# Mutational analysis of a minibinder against a Panacea domain-containing protein

The target was a Panacea domain-containing protein from Eubacteriales.

Target sequence: MNIFEVAKYFLNTMPMTHKKLQKMCYYAYVWYYVLNNRPLFDNKFQAWEHGPVDPGLYKEYKKYRYHTIEQHEDLDINEDVMVFLNMIIDKYGDLNAGDLEDLSHLELPWKIARGDKLSFESSNDPIEDKYIKTFYLKEYGDISKKEVNFKDKIKEYREKELLYV

Starting binder sequence: MAEYGFTEEEFEKYRRYVLYLARYNNGKYSELVDKKARSVLKGQFKSQEDLDAFLAIVKEEIDENGVTEEDLYPF

Computed backbone of the complex, before any changes:
């Protein structure tokens, strides 16, 4: 598959902003890679200021700015991939773009790619597979088999960002 | 703004950062937002006076308009 087919699948399922779409595609890549030991599509995500971004996907969807995208296109996707993407929707789909941004910021792969950069500095540095592989399963376990309270983690992160340097 | 020795892009980055802190605080500029913003931005300004003036401008904007989705649009 390619990232545009994944994006079309998510948009067929629910309307969302471009920022949310980027993060949904990032977590689809992450969990497919972690759970299957092979990529769903090529990883081109970069550690942008406001979370993971694929530049090709950015070029396609930037025209929508902050508006919710409502798109429905015919798509031929393998049933096993649909089951997987529906699991991603189940785990992440009720989080808005800001929630998903904050979630990515508290996770090691994005943080390592940022290095010493300040939170407001731009970057095109890649988010590397080796850190995805070593972080997500260790941190959350197999999310296809358990519930994870991402909202509680995001709430704790936001509180720490205001209170601590 | 050129008056702080910044490019327009740098000014927008710092402004947006403060807007993000306010969003974590229910869209309001509070003492917590102020303290965090000063801690993070102190090294980006030539003087305490420049930082004070900058934050006063952004605080006034937040107090008047809150934080909008358009403000948080950039990636």
């Amino acid at each position: 598959m390619n990232i545009f087919e994944v994006a079309k699948y998510f948009l067929n399922t629910m309307p969302m902003t471009h920022k949310k779409l980027q993060k949904m595609c990032y977590y689809a890549y992450v969990w497919y890679y972690v759970l299957n030991n092979r990529p769903l599509f090529d990883n081109k995500f970069q550690a942008w200021e406001h979370g993971p971004v694929d530049p090709g996907l950015y070029k396609e969807y930037k025209k929508y700015r902050y508006h919710t995208i409502e798109q429905h296109e015919d798509l031929d996707i393998n049933e096993d991939v649909m089951v997987f993407l529906n699991m991603i929707i189940d785990k992440y789909g009720d989080l808005n773009a800001g929630d998903l941004e904050d979630l990515s910021h508290l996770e090691l792969p994005w943080k390592i790619a940022r290095g010493d950069k300040l939170s407001f500095e731009s970057s095109n540095d890649p988010i590397e597979d080796k850190y995805i592989k070593t972080f997500y399963l260790k941190e959350y376990g197999d999310i296809s088999k358990k519930e994870v309270n991402f909202k509680d983690k995001i709430k704790e992160y936001r509180e720490k960002e205001l209170l601590y340097v | 703004m050129a008056e702080y020795g910044f490019t327009e892009e740098e000014f927008e980055k710092y402004r947006r950062y403060v807007l993000y802190l306010a969003r974590y605080n229910n869209g309001k500029y509070s003492e917590l937002v102020d303290k965090k913003a000063r801690s993070v931005l102190k090294g980006q300004f030539k003087s305490q006076e420049d930082l004070d003036a900058f934050l006063a401008i952004v605080k006034e904007e937040i107090d008047e308009n809150g934080v909008t989705e358009e403000d948080l649009y950039p990636f």

All structures and changes in binding described here came from computation, and none from experiment.

Round 1. L72D/Y73D altered the binder's C-terminal loop, where the Leu72 backbone hydrogen-bonded to target Lys19 and Tyr73 lay against target Arg65 and Tyr66. Predicted binding was weaker, and the starting design remained the running best. The variant could not be placed reliably on the target, possibly because aspartate could not replace the aromatic packing of Tyr73.

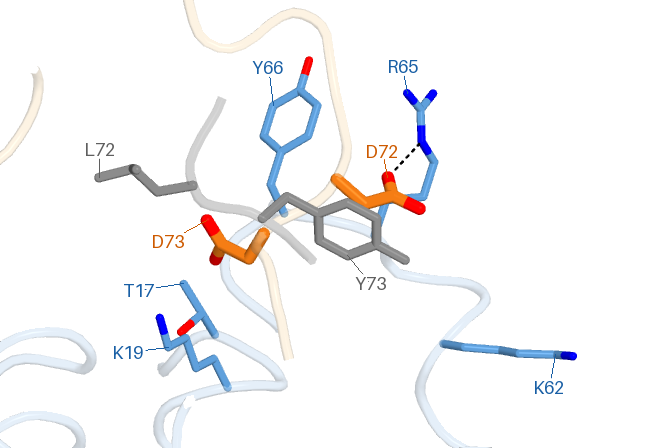
L72D/Y73D near target Lys19, Arg65 and Tyr66, with old side chains in gray, new ones in orange and target residues in blue. The close-ups each come from a single predicted structure, whose polar contacts are dashed; a bond that most other predictions lack is treated as absent in the text.

Round 2. Y20I/L72F replaced binder Tyr20 in helix 1, which contacted target His50 and hydrogen-bonded to target Glu101, and Leu72, whose backbone bonded to target Lys19. The variant was a better predicted binder and became the running best. Ile20 only grazed His50 and Glu101, while Phe72 kept the backbone bond. Binder Asn25 gained contact with target Leu162, whereas binder Lys13 and Glu70 lost interactions with target Phe120 and Arg65, respectively. A smaller residue at position 20 may have let the helix settle differently, although neither mutation was tested alone.

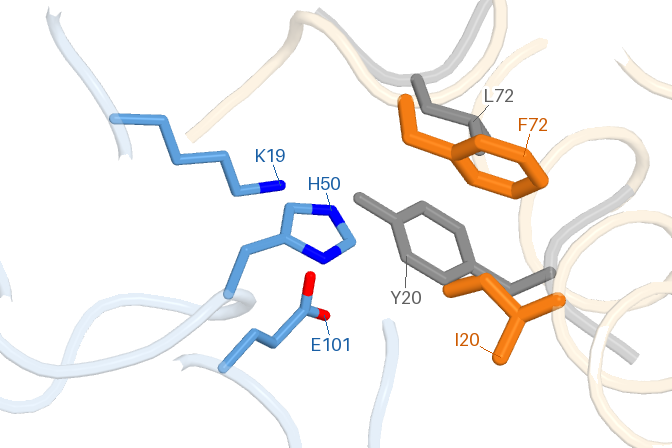
Y20I/L72F with target Lys19, His50 and Glu101.

Round 3. E12T/K36R/L41F/Y73D changed binder Glu12, which had no persistent contact, and Lys36 in helix 2, which hydrogen-bonded to the target backbone at Glu161 and Tyr164. Binder Leu41 touched target Phe120, and Tyr73 touched target Arg65 and Tyr66. The combination was predicted to be strongly deleterious and was discarded. No dependable binding mode emerged, so the cause could not be traced.

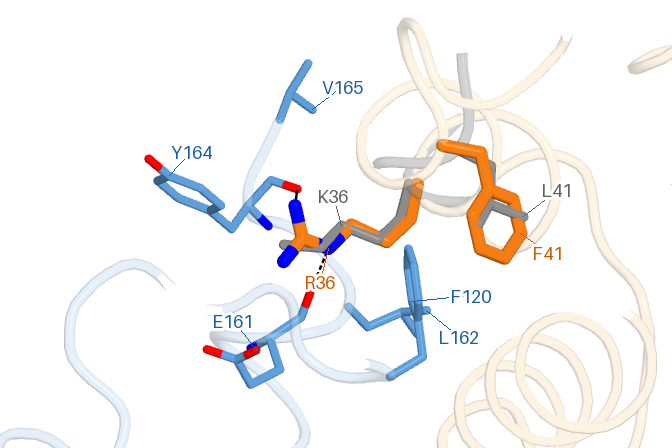
K36R/L41F beside target Phe120, Glu161 and Tyr164.

Round 4. G43E/Q44K/Y73D/F75I replaced the binder's non-contacting Gly43, Gln44 on target Phe120, and Tyr73 on target Arg65 and Tyr66. Binder Phe75 sat among target His18, Lys19, Trp48, Val53 and Tyr58, sharing a backbone hydrogen bond with target His50. The variant was inferior by the score and was dropped. Lys44 and Ile75 kept their packing partners, but the His50 bond disappeared, and neither Glu43 nor Asp73 held a contact. Loss of that bond or of the tyrosine ring probably contributed.

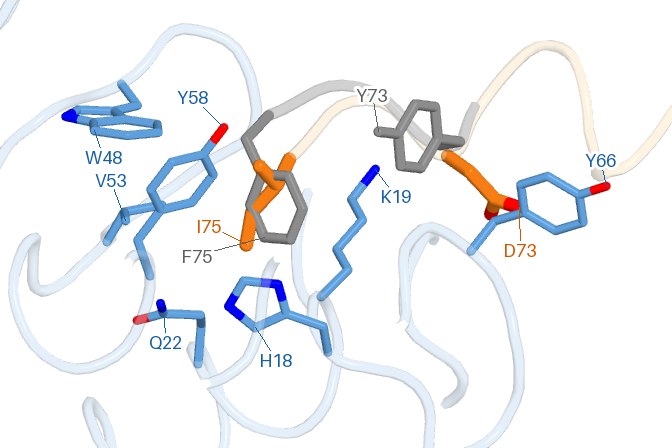
Y73D/F75I with target His18, Lys19, Trp48, Val53, Tyr58 and Tyr66.

Round 5. E8L/E60K/P74Q/F75Q changed two non-contacting binder glutamates in helices 1 and 3, Pro74, whose backbone bonded to target Lys19, and Phe75, in the pocket around target Trp48. Predicted binding was stronger, and all four mutations were carried forward. Gln74 merely brushed target Lys19 and His50, and Gln75 retained only Lys19. However, binder Arg16 now touched target His50 and formed a salt bridge with target Glu101, despite approaching the like-charged Lys19. This pairing, or the binder's reduced negative charge, may have outweighed the lost packing.

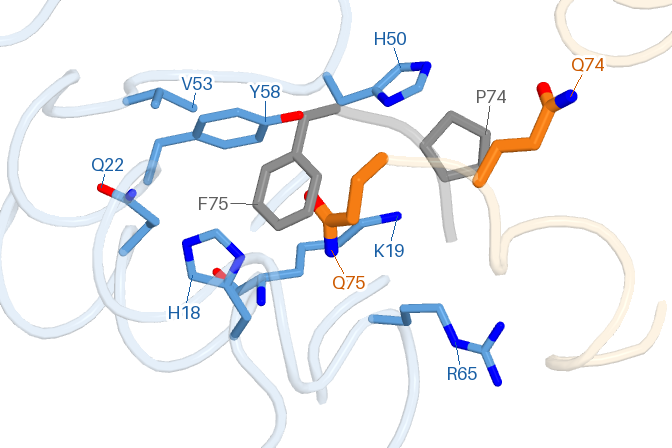
P74Q/F75Q near target His18, Lys19, His50 and Tyr58.

Round 6. Y17F/Y24F/Q44Y/Y73G affected binder Tyr17 and Gln44, both by target Phe120, and Tyr73 on target Tyr66. Binder Tyr24, in helix 1, spanned target Asp102, Leu106, Arg158, Glu161 and Leu162. The result was a much poorer predicted binder, and the running best stood. Its placement was uncertain, perhaps because two hydroxyls were removed while glycine loosened the terminal loop.

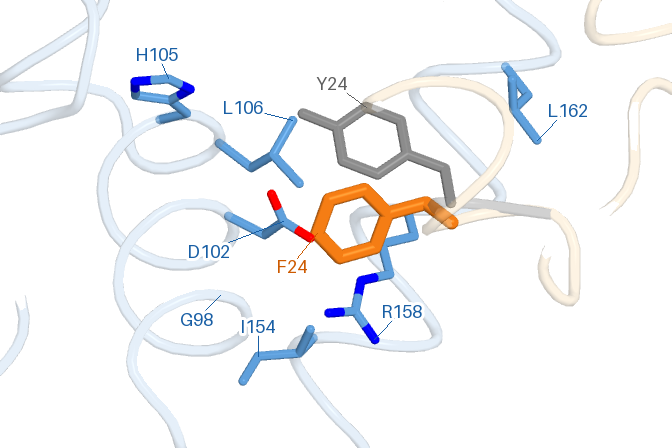
Y24F superimposed on the earlier pose, with target Asp102, Leu106, Arg158 and Leu162.

Round 7. K36N/Y73L replaced binder Lys36, which combined its backbone bonds with a salt bridge to target Glu161, and Tyr73, which rested on target Tyr66. Predicted binding was far weaker, so neither mutation was kept. No reliable complex was obtained. Asparagine, being short and neutral, probably could not reproduce the lysine's interactions, though Y73L may also have mattered.

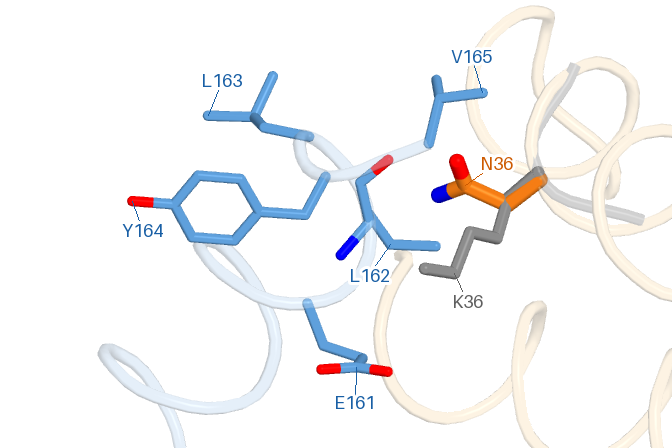
K36N overlaid on the earlier pose, beside target Glu161 and Tyr164.

Round 8. Y17F/Q75F removed the hydroxyl of binder Tyr17, which lay on target Phe120, and reverted Gln75, which touched target Lys19. The pair was predicted to be deleterious and was set aside. Phe17 stayed on Phe120, and Phe75 regained the pocket and the backbone bond to target His50, but binder Arg16 lost target His50 and Glu101. Together with round 5, this suggested that filling the pocket competed with the Arg16 contacts.

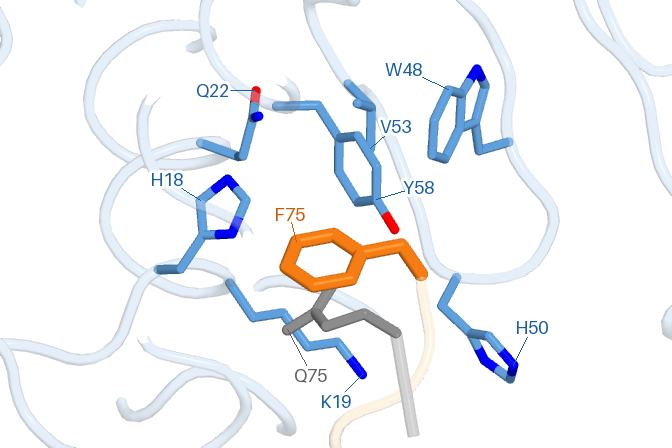
Q75F among target His18, Lys19, Trp48, His50, Val53 and Tyr58.

Round 9. V33I/Y73F modified binder Val33 in helix 2, which scarcely reached target Leu162, and Tyr73, on target Tyr66. By the score, the variant was far inferior to the running best and was dropped. Yet binder Ile33 and Leu32 both packed against Leu162, Phe73 kept Tyr66, and binder Tyr17 reached target Ser119. These contacts did not explain the decline.

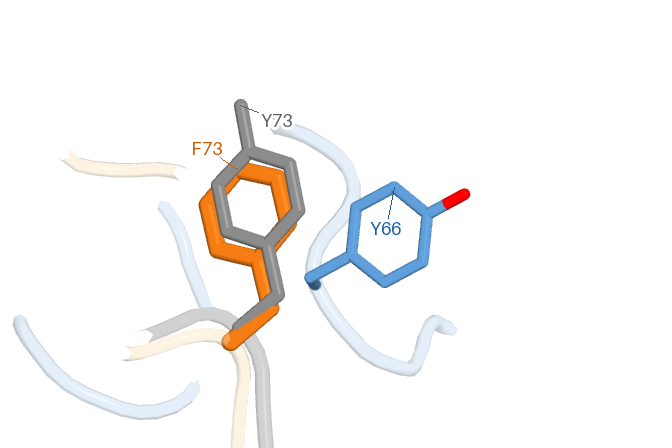
Y73F next to target Tyr66.

Round 10. K36R/Q44F exchanged binder Lys36, bonded to target Glu161 and Tyr164, and Gln44, earlier seen against target Phe120. This gave a much poorer predicted binder, which was not retained. Its position on the target was unresolved. Arginine preserved the charge, so its bulkier head may have fitted the backbone site badly, unless Phe44 was responsible.

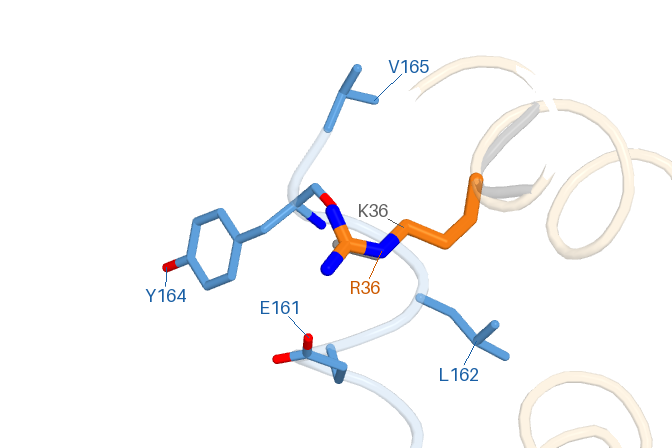
K36R superimposed on the earlier pose, near target Glu161 and Tyr164.

Round 11. Y17H/F72I changed binder Tyr17, on target Phe120, and Phe72, whose backbone bonded to target Lys19. Predicted binding was much weaker, leaving the running best unchanged. His17 kept Phe120 and hydrogen-bonded to target Ser119, but Ile72 made no lasting contact. Binder Tyr73 moved from target Tyr66 to Lys19 and Glu101, and binder Arg23 lost its salt bridge to Glu101. The rearrangement apparently cost more than the new bonds supplied.

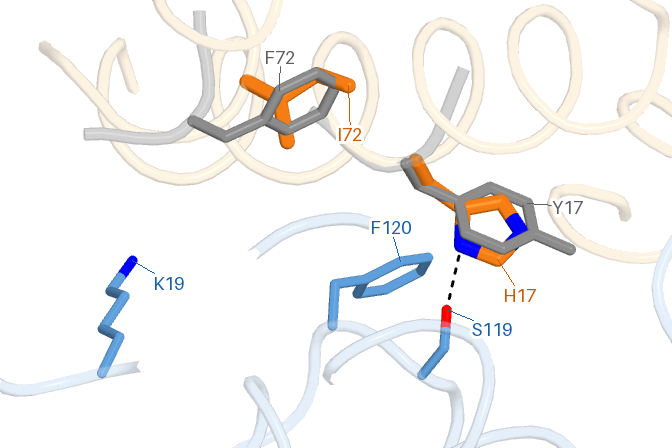
Y17H/F72I with target Lys19, Ser119 and Phe120.

Round 12. L21E/Q74T replaced binder Leu21 in helix 1, packed against target Leu162, and Gln74, in glancing contact with target Lys19 and His50. The mutations were predicted to be highly deleterious together and were discarded. The complex was poorly defined, plausibly because a carboxylate had been placed against a hydrophobic side chain.

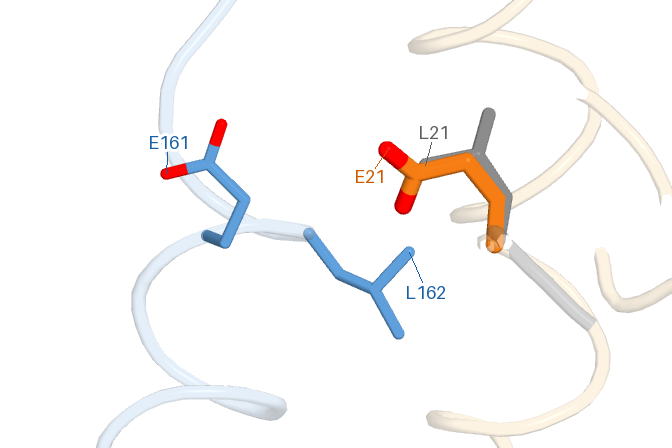
L21E overlaid on the earlier pose, beside target Glu161 and Leu162.

Round 13. R16E/L21P altered binder Arg16, which engaged target His50 and Glu101, and Leu21, on target Leu162. The variant was far inferior by the score and was not kept. No trustworthy placement was found. Glu16 would be expected to repel Glu101, and proline to distort helix 1; either could have sufficed.

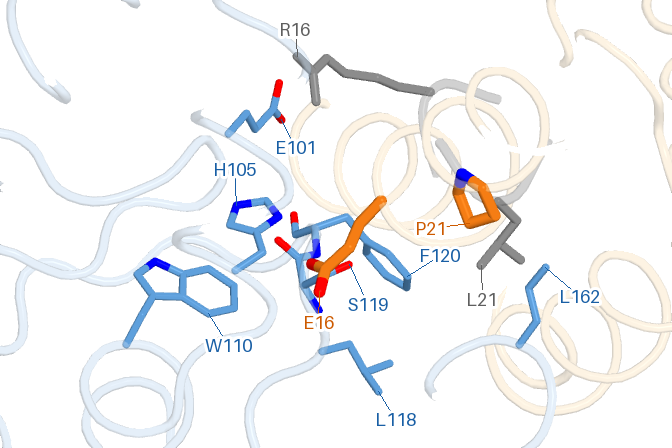
R16E/L21P laid over the earlier pose, with target Glu101, His105, Phe120 and Leu162.

Round 14. E3G/E12K replaced binder glutamates in the N-terminal loop and helix 1, neither in steady contact with the target. The pair was predicted to be beneficial, and the variant became the running best. Neither new residue made a persistent contact, so direct interactions did not explain the gain. A less negative binder may have better suited the acidic residues of the site.

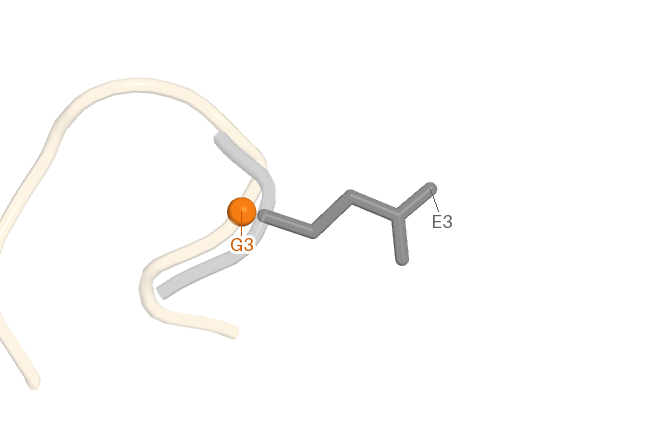
E3G, with no target residue near enough to be drawn.

Round 15. R16K/R23T/K36Y/F72P changed three salt-bridging binder residues: Arg16 (to target Glu101), Arg23 (to target Glu101 and Asp102) and Lys36 (to target Glu161). Binder Phe72 by then only skimmed target Lys19. Predicted binding was far weaker, and the set was rejected. The variant had no well-defined binding mode, probably reflecting the loss of positive charge at positions 23 and 36, although the effects were not separable.

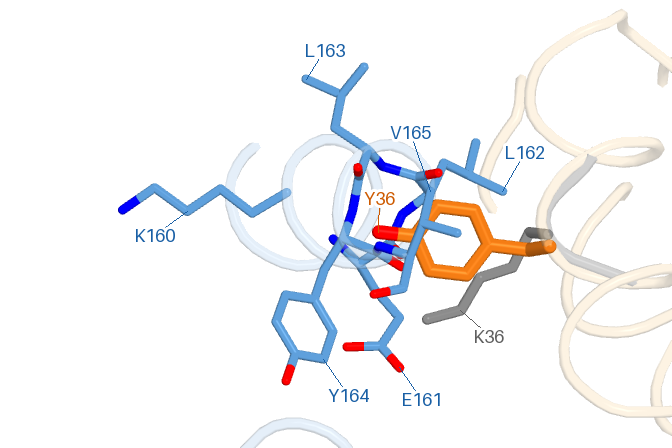
K36Y superimposed on the earlier pose, with target Lys160 through Val165.

Round 16. K13I/F72E replaced binder Lys13, which lightly touched target Glu49, Phe120 and Ser122, and Phe72, marginally contacting target Lys19. The variant was a far poorer predicted binder and was discarded. It could not be positioned with confidence. Such light contacts hardly explained the decline, but both mutations made the binder more negative, which may have been unfavorable.

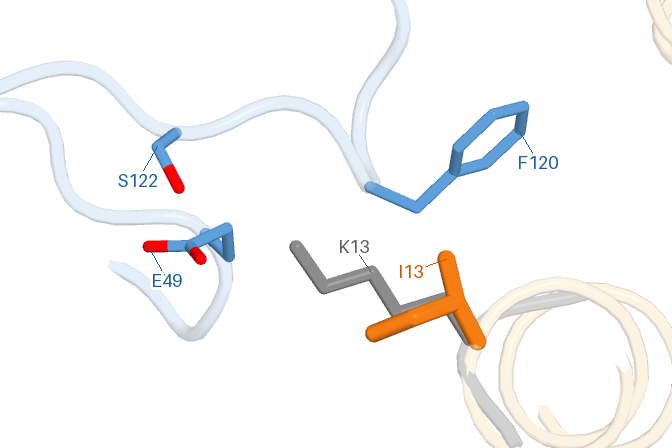
K13I overlaid on the earlier pose, near target Glu49, Phe120 and Ser122.

The best design overall came from round 14 and carried E3G/E8L/E12K/Y20I/E60K/L72F/P74Q/F75Q. It was a far better predicted binder than the starting design, with a confidently modelled interface.

Final binder sequence: MAGYGFTLEEFKKYRRYVLILARYNNGKYSELVDKKARSVLKGQFKSQEDLDAFLAIVKKEIDENGVTEEDFYQQ

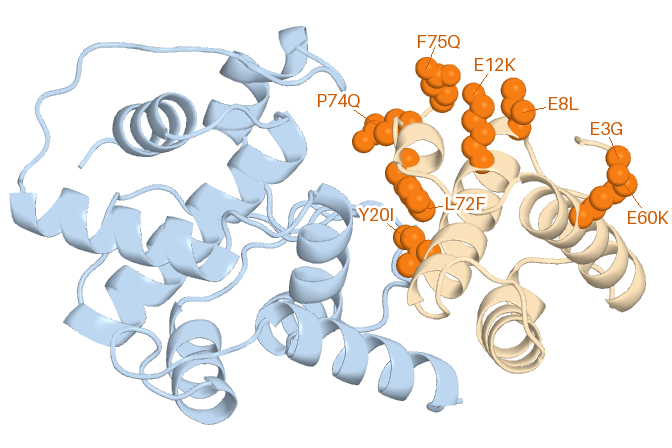
The final complex, with the target in pale blue, the binder in pale orange and side chains that differ from the start as orange spheres.

The predictions favored a binder that met the target's acidic residues with long, positive side chains: Arg16 and Arg23 for target Glu101 and Asp102, and Lys36 for target Glu161 and the nearby backbone. They also favored aromatic or aliphatic cover for target Phe120 (binder Tyr14, Tyr17 and Leu41) and for target Leu162 and Leu163 (binder Leu21, Tyr24 and Leu32), with binder Tyr73 on target Tyr66. Gains accompanied a smaller residue at position 20 and fewer glutamates outside the interface, while filling the pocket at target Trp48 was unnecessary. Every variant that replaced Tyr17, Leu21, Lys36 or Tyr73, or put an acidic residue at position 16 or 72, had weaker predicted binding. These appeared to be the changes to avoid, although none was tested alone.